A Nanobody Against PqqD: Can You Predict the Effect of Each Mutation?

The target is the pyrroloquinoline quinone biosynthesis peptide chaperone PqqD, from Pseudomonadota, and the binder is a nanobody.

Target sequence: MIDDSVPCLPRGTRLHHDRVRDTMVLLVPERALLLDETGNAILREVDGRSTVNTIAARLAERYGAPEAAVMSDVRDFLGGLVAQRLVDYR
Starting nanobody sequence: QVQLVESGGGLVQVGGSLRLSCVVSGSFFWFFAVGWYRQAPGKRREMVADITSRGTTNYAGSVKGRFTISRDNAKKTSYLQMNNVKPEDTGVYYCRLDTSSGYWGQGTQVTVSS

A model of the two together, with the target as the first chain:
């Protein structure tokens, strides 16, 4: 189940706060990818130890939102990044 | 793709009540604040009320105590309860999802008559 998978940033990829733009970027070997506010919030929870289910539960509690709705959105977001090889599952 | 659809507008007598709804389609409703705005003919669009994802509300002084904003994250819906309406409340009411680019609905007309 993808929900029990642990998302992680692959080698050479990291989350970085760009102080000039006051925004988060995902640094990859050849460029920086700008994150919108939802991508930023989700990727800050990607620590290489927490499952997708745990990440969604934390966000649901933080925003007072139904866990199922948050889980659906987080799964879709992370799945898109995995398809682009910007995030891996363990 | 975020779409917002307002409903519940119409004709209401001075001192009466009306409830507007804003249904939001798309992802991440739970993340964003929702705002209600209104525009009378010949005037600029003005803020009426907003509500954060966790339910913290803010109101324009002209509607405080008369209007109540709420949200239902499960239904992806925000409500604006309008009580004790006045003629100056007449206008087109819009909901907005507070993203960096902003998403607006098409608006619903509220007309307050004597």
């Amino acid at each position: 189940m993808i929900d029990d998978s642990v998302p992680c940033l692959p080698r050479g990829t990291r989350l970085h706060h760009d102080r000039v733009r006051d925004t988060m970027v995902l640094l990859v070997p050849e460029r920086a990818l700008l994150l919108d506010e939802t991508g930023n919030a989700i990727l800050r929870e990607v620590d290489g130890r927490s499952t997708v289910n745990t990440i969604a539960a934390r966000l649901a509690e933080r925003y007072g939102a139904p866990e199922a709705a948050v889980m659906s959105d987080v799964r879709d977001f992370l799945g898109g990044l995995v398809a682009q090889r910007l995030v891996d599952y363990r | 793709q975020v779409q917002l659809v307002e409903s519940g507008g119409g004709l209401v007598q001075v001192g009466g009540s009306l409830r507007l709804s804003c249904v939001v389609s798309g992802s991440f409703f739970w993340f964003f604040a929702v705002g209600w705005y209104r525009q009378a003919p010949g005037k600029r669009r003005e803020m009426v009320a907003d509500i954060t994802s966790r339910g913290t509300t803010n109101y324009a002084g002209s509607v405080k105590g008369r209007f109540t904003i709420s949200r239902d994250n499960a239904k992806k819906t925000s409500y604006l309860q309008m009580n004790n309406v006045k003629p100056e409340d007449t206008g087109v009411y819009y909901c907005r999802l507070d993203t960096s680019s902003g998403y607006w609905g098409q608006g619903t007309q509220v007309t307050v008559s004597s």

All the structures and binding outcomes described here are computed by a model; none has been measured in a laboratory. Residues are numbered sequentially along each chain as shown.

Two aromatic residues in the nanobody's first binding loop, CDR1, are replaced together in the starting design: F28K and F31L. How does this mutant compare with its parent?

Prediction: the double mutation is expected to leave affinity about the same, so the starting design remains the best design so far. F28 packs against target residues T38, I42 and D73, and its backbone hydrogen-bonds to D73. K28 keeps that bond and the T38 and D73 contacts but loses I42. L31 still touches T38 and Y63, but no longer E37 or A41. A plausible reason for the balance is that lysine's positive charge suits acidic D73, offsetting some lost aromatic surface.

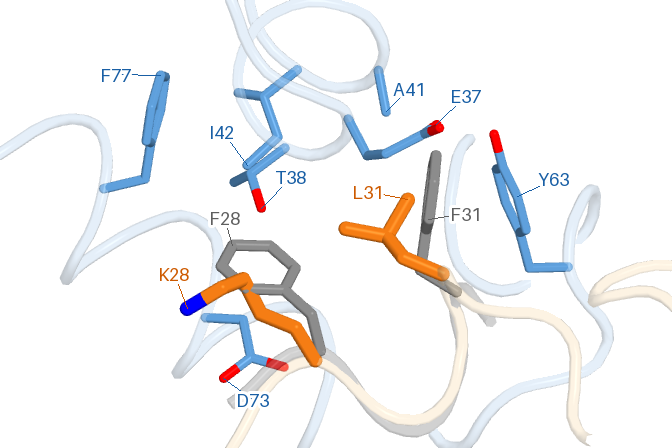
F28K and F31L in the binder, with target residues E37, T38, A41, I42, Y63, D73 and F77; the old side chains are gray, the new ones orange and the target's residues blue. Each close-up shows one of several predicted models, with close polar atoms joined by dashes; the text follows the consensus of the predictions, so the two can differ.

The next mutant of the best design so far carries R54E in the second binding loop, CDR2, and S101R in the third, CDR3. What happens when the charge at position 54 is reversed while a positive charge is added at 101?

Prediction: binding is predicted to stay about level, and neither mutation is carried forward. The side chain of R54 hydrogen-bonds to the backbone of target residues E61 and R62 and lies against R62 and Y63. E54 keeps only faint contact with R62 and Y63. Position 101 has no steady target contact before or after. The contacts do not explain why losing the arginine's bonds costs so little, and the pair cannot show whether R101 compensates.

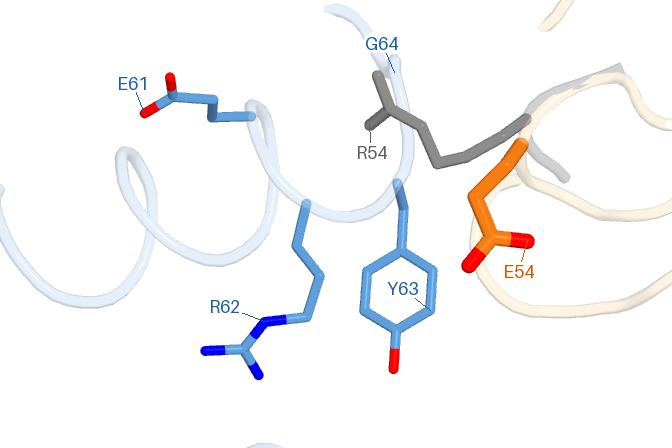
R54E in the binder, with target residues E61, R62, Y63 and G64.

S100 is a small polar residue in CDR3. What if it becomes a longer, nonpolar methionine, S100M, in the best design so far?

Prediction: this single mutation is expected to reduce affinity greatly, and the best design so far is unchanged. In the parent, the backbone of S100 hydrogen-bonds to E37 of the target. With M100, the model finds no reliable placement for the nanobody, so no new contacts can be read. One inference is that a nonpolar side chain is poorly suited to a position beside the charged E37.

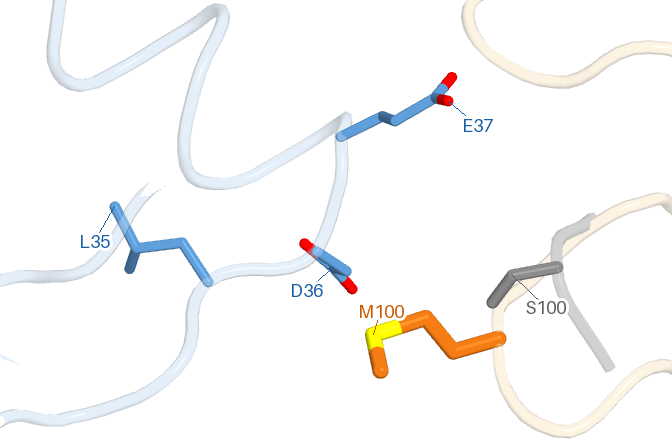
S100M in the binder, with target residues L35, D36 and E37.

Now F28K returns, paired with R54D in CDR2. Does the best design so far tolerate this combination?

Prediction: the pair is predicted to destabilize the complex severely, and it is set aside. F28's contacts with T38, I42 and D73, and R54's bonds to the backbone of E61 and R62, have no dependable counterpart in the mutant, whose pose is uncertain. F28K was tolerated beside F31L, and an acid at 54 was tolerated beside S101R. The failure therefore belongs to this combination, and the contacts do not reveal which mutation matters more.

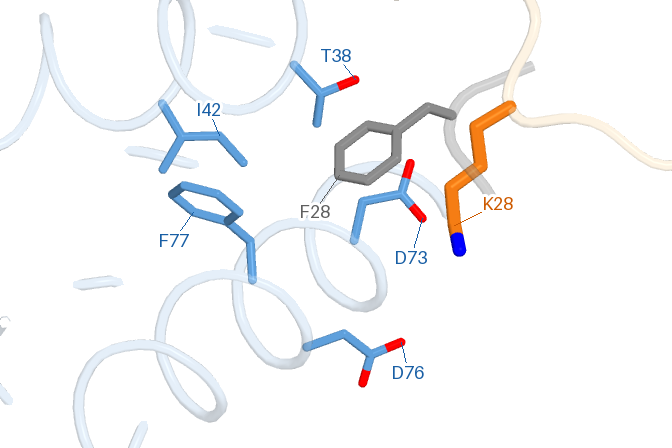
F28K in the binder, with target residues T38, I42, D73, D76 and F77.

Consider S27K, at the start of CDR1, together with D98E in CDR3. One mutation introduces a positive charge; the other keeps a negative one. What is the effect on the best design so far?

Prediction: the mutant is predicted to strengthen binding, and it becomes the best design so far, carrying S27K and D98E forward. S27 only grazes D73 of the target. K27 packs against D73 and D76 and forms a salt bridge with D76. The likely reason is the attraction between lysine and these acidic residues. Position 98 has no steady target contact in either version, but because the two mutations arrive together, K27's share of the gain is not isolated.

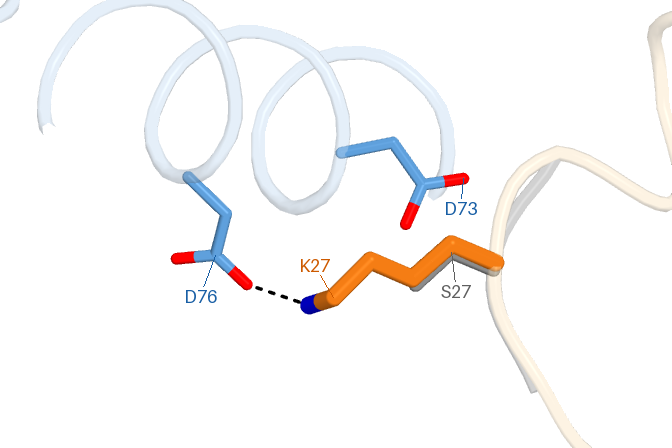
S27K in the binder, with target residues D73 and D76.

Next come two neighbors in CDR1: F31V, which trims an aromatic residue to a small nonpolar one, and F32D, which replaces another with an acid. How does the best design so far respond?

Prediction: this mutant is expected to lose a great deal of affinity, and neither mutation is kept. In the parent, F31 packs on E37, T38, A41 and Y63 of the target, while F32 packs on E37 and T38. The mutant has no trustworthy pose in which to find replacements. D32 would bring a negative charge toward acidic E37, which may contribute, but this pair does not separate its effect from that of V31.

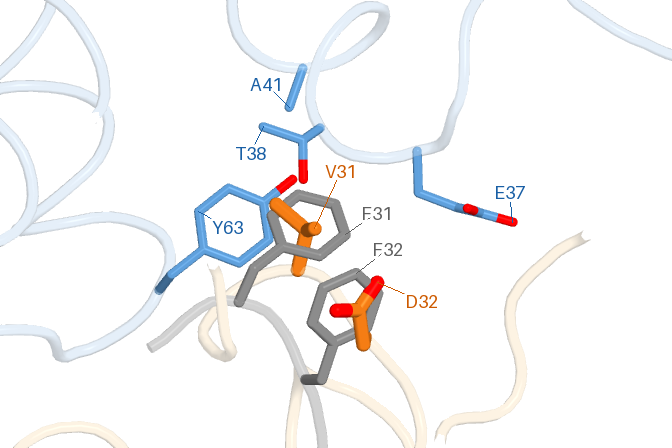
F31V and F32D in the binder, with target residues E37, T38, A41 and Y63.

W30 lies in the middle of CDR1. What follows when this large aromatic residue becomes a negatively charged one, W30E, with nothing else altered in the best design so far?

Prediction: the mutation is predicted to weaken binding drastically, so W30 stays. The tryptophan packs on target residues Y63, A65, A69 and V70 and also hydrogen-bonds to D73. For E30, the model offers no dependable arrangement. A reasonable inference is that glutamate both gives up the broad nonpolar contact and places a negative charge near acidic D73.

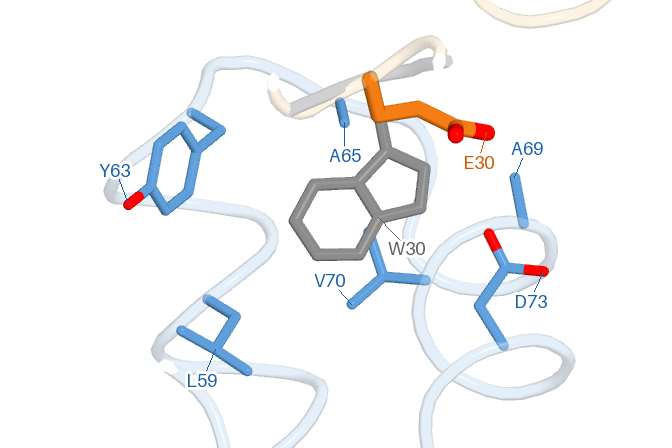
W30E in the binder, laid onto the earlier design's pose, with target residues L59, Y63, A65, A69, V70 and D73.

F32D appears again, this time with S53T, a modest enlargement in CDR2. Does the best design so far fare differently with this partner?

Prediction: the complex is again expected to be badly destabilized, and both mutations are dropped. F32 packs on E37 and T38 of the target, whereas S53 makes only slight contact with Y63. No confident position emerges for either new residue. F32D is common to two failed mutants, and repulsion between D32 and E37 would fit both. Still, it has not been tested alone, so T53 cannot be fully excused.

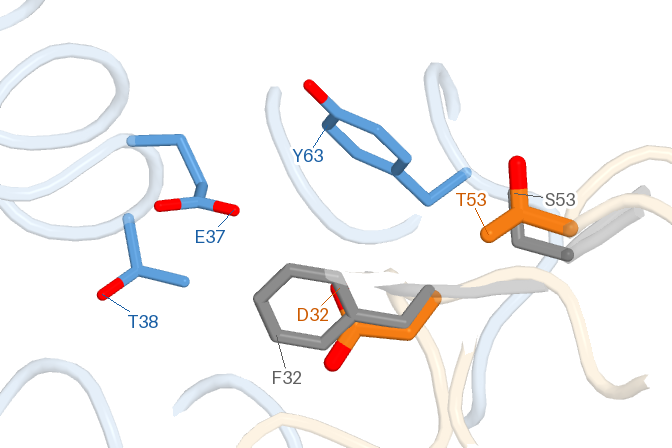
F32D and S53T in the binder, laid onto the earlier design's pose, with target residues E37, T38 and Y63.

Suppose the tryptophan in CDR1 is lost and another appears in CDR2: W30I with S53W. Can the best design so far absorb the exchange?

Prediction: affinity is expected to fall sharply, and the exchange is rejected. W30 supplies contacts with Y63, A65, A69 and V70 plus a hydrogen bond to D73; S53 only brushes Y63. The mutant yields no settled pose. Isoleucine is nonpolar, but it lacks tryptophan's aromatic surface and cannot make a side-chain hydrogen bond to D73, which may be part of the problem. The bulk of W53 could also matter, and the pair leaves that open.

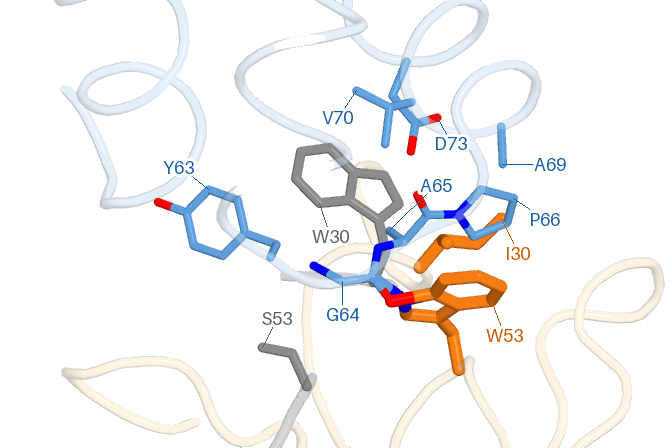
W30I and S53W in the binder, with target residues Y63, G64, A65, P66, A69, V70 and D73.

Two CDR1 phenylalanines now change to more polar aromatic residues, F28H and F31Y. Is that a gentle enough substitution for the best design so far?

Prediction: the double mutation is predicted to weaken binding, though without the collapse seen in some other mutants, and it is not adopted. Y31 retains all of F31's contacts: E37, T38, A41 and Y63. H28 still touches T38 and D73 but loses I42 and the backbone hydrogen bond to D73. Elsewhere, K27 no longer packs on D76. The poorer contacts at 28 offer a possible reason, although the pair does not prove it.

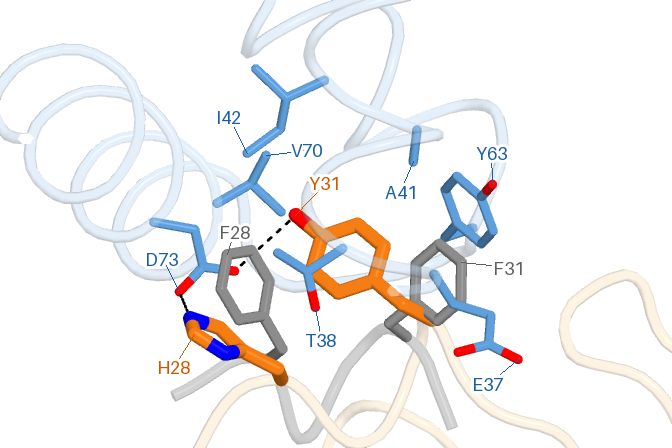
F28H and F31Y in the binder, with target residues E37, T38, A41, I42, Y63, V70 and D73.

Position 100 in CDR3 is revisited with a long, positively charged side chain: S100R, alone. What does it do to the best design so far?

Prediction: S100R is expected to enhance affinity, and it joins S27K and D98E in the new best design so far. S100 here makes a backbone hydrogen bond to E37 of the target and a further hydrogen bond to the same residue. R100 keeps only the backbone bond, so the listed contacts do not account for the gain. Attraction between arginine and acidic E37 is a plausible inference, but no salt bridge is seen.

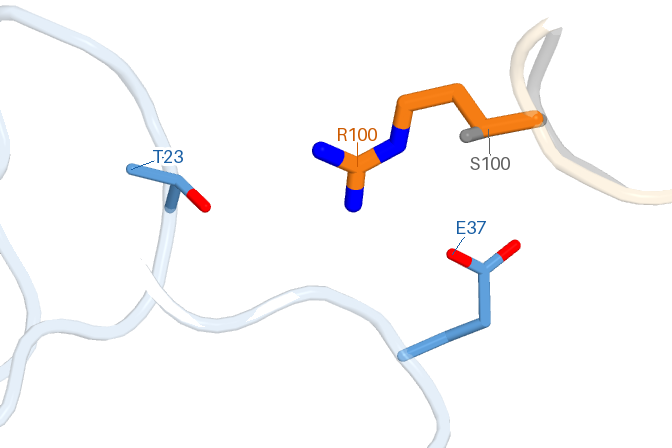
S100R in the binder, with target residues T23 and E37.

F28Y and F31L are introduced together in CDR1. The first adds a polar group to an aromatic ring; the second removes a ring. Where does this leave the best design so far?

Prediction: little net change in binding is predicted, so neither mutation is carried forward. Y28 keeps the backbone hydrogen bond to D73 and the contacts with T38 and D73, swapping I42 for F77. L31 holds T38, A41 and Y63 but gives up E37. N73, in the nanobody's framework, gains side-chain hydrogen bonds to the backbone of Y63 and G64, while W30 loses A69. These gains and losses may roughly cancel.

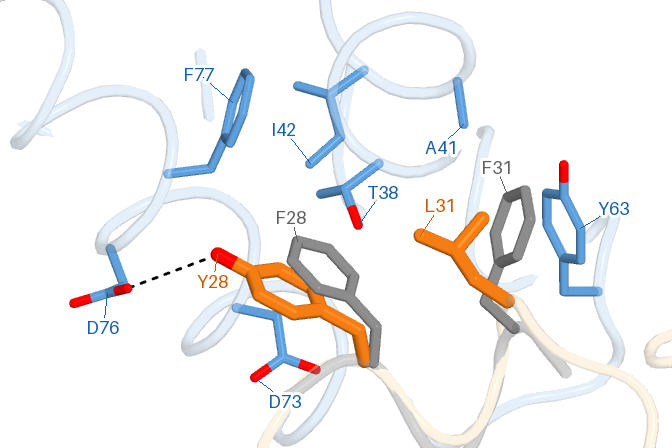
F28Y and F31L in the binder, with target residues T38, A41, I42, Y63, D73, D76 and F77.

What if both of these CDR1 positions lose their aromatic rings, through F28L and F31G, in the best design so far?

Prediction: the pair is predicted to destabilize the complex severely, and the parent is retained. F28's packing on T38, I42 and D73, and F31's on E37, T38, A41 and Y63, are not replaced in any pose the model trusts. Glycine has no side chain to fill F31's place, and leucine is smaller than phenylalanine. Either loss might be responsible; this mutant alone cannot say.

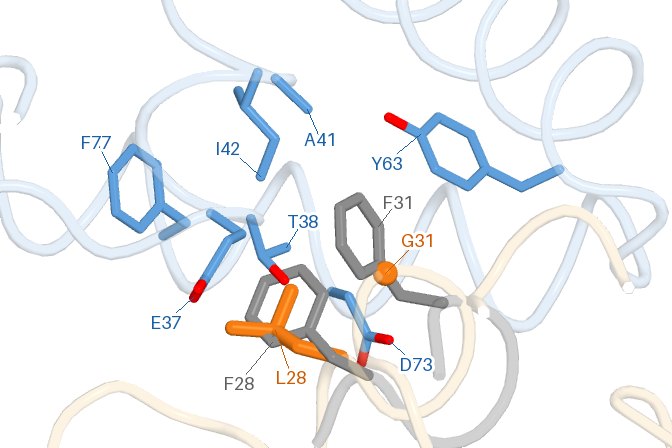
F28L and F31G in the binder, with target residues E37, T38, A41, I42, Y63, D73 and F77.

The same leucine can be examined by itself: F28L, with F31 left in place. Does the best design so far hold up?

Prediction: F28L alone is expected to reduce affinity greatly, and F28 is kept. The phenylalanine packs on T38, I42 and D73 of the target and makes its backbone bond to D73; the leucine mutant has no reliable pose. So F28L is enough to cause a predicted collapse without F31G. Leucine is nonpolar too, which suggests that the aromatic ring's size and shape matter here, beyond simple greasiness.

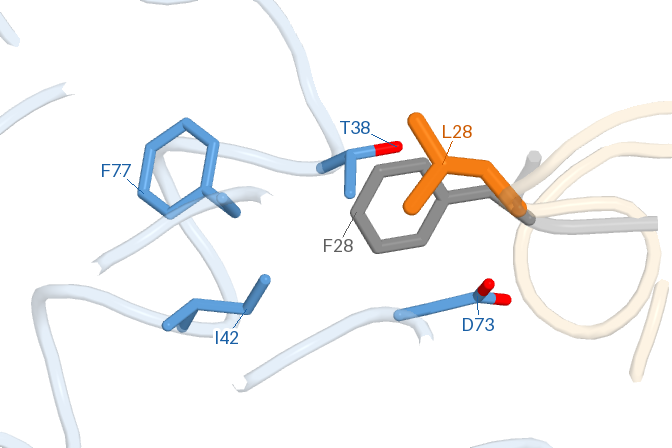
F28L in the binder, with target residues T38, I42, D73 and F77.

Another pair joins CDR1 and CDR2: F31M, which trades a ring for a flexible nonpolar chain, and S53P, which trades a polar residue for a compact nonpolar one. How does the best design so far change?

Prediction: the combination is predicted to stabilize the complex, and both mutations enter the best design so far beside S27K, D98E and S100R. M31 keeps T38, A41 and Y63 while dropping E37. P53 packs firmly on Y63, where S53 made only slight contact with Y63 and G64. F28 also reaches F77, though W30 loses A69. Better nonpolar contact with Y63 may help, but the two mutations' shares are unresolved.

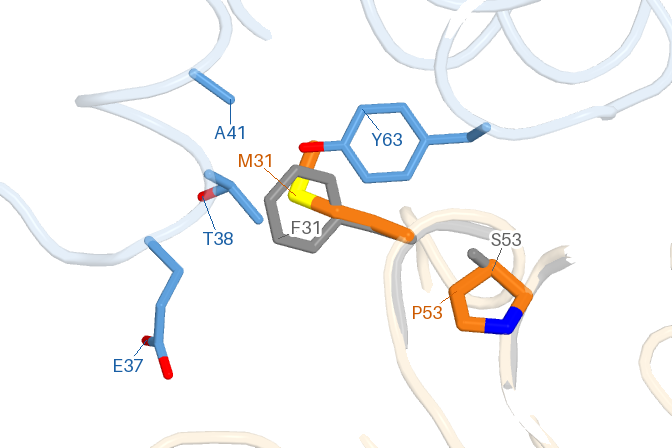
F31M and S53P in the binder, with target residues E37, T38, A41 and Y63.

Would a still larger aromatic residue serve at position 28? F28W is made alone in the best design so far.

Prediction: the mutation is expected to reduce affinity, so F28 remains. W28 preserves every listed contact of the phenylalanine, with T38, I42, D73 and F77, along with the backbone hydrogen bond to D73. The contacts therefore do not explain the loss. Tryptophan's extra bulk may fit less comfortably, but that is only an inference.

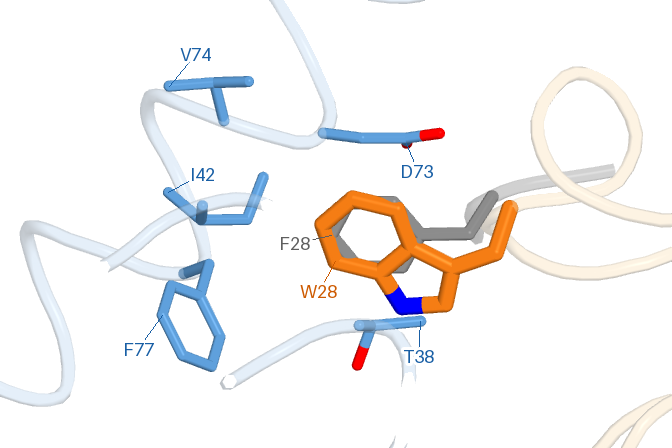
F28W in the binder, with target residues T38, I42, D73, V74 and F77.

After all these mutants, the overall best design carries S27K, F31M, S53P, D98E and S100R. It is predicted to bind far more strongly than the starting design, though confidence in its modelled interface is only moderate.

Final nanobody sequence: QVQLVESGGGLVQVGGSLRLSCVVSGKFFWMFAVGWYRQAPGKRREMVADITPRGTTNYAGSVKGRFTISRDNAKKTSYLQMNNVKPEDTGVYYCRLETRSGYWGQGTQVTVSS

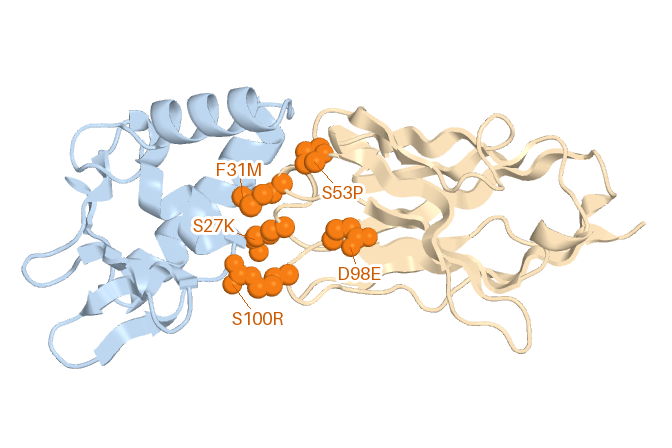
The whole final complex, with the target pale blue, the binder pale orange and the side chains that differ from the start shown as orange spheres.

What does this target want from a binder? The predictions favor a largely aromatic and nonpolar CDR1 with positive charge around it. At position 28, phenylalanine is the safest choice: leucine and tryptophan each do worse alone, while lysine and tyrosine are tolerated only in certain pairs. Position 30 favors tryptophan, which combines broad packing near Y63, A65 and V70 with a hydrogen bond to D73; glutamate there is strongly disfavored. Position 31 is more flexible: methionine appears in the best design and leucine in two neutral pairs. At 32, phenylalanine is favored, and aspartate near E37 is best avoided, although it was tested only in pairs.

The target's acidic residues seem to welcome positive charge. Lysine at 27 can pair with D76, though its gain came with D98E, and arginine at 100 helps on its own where methionine fails. At 53, compact proline packing on Y63 looks promising, but its benefit is tied to methionine at 31. Arginine at 54 is worth keeping for its bonds to the backbone of E61 and R62, though glutamate was once tolerated there. In short, the predictions favor keeping the aromatic core, placing positive charge near D73, D76 and E37, and avoiding new acids in CDR1.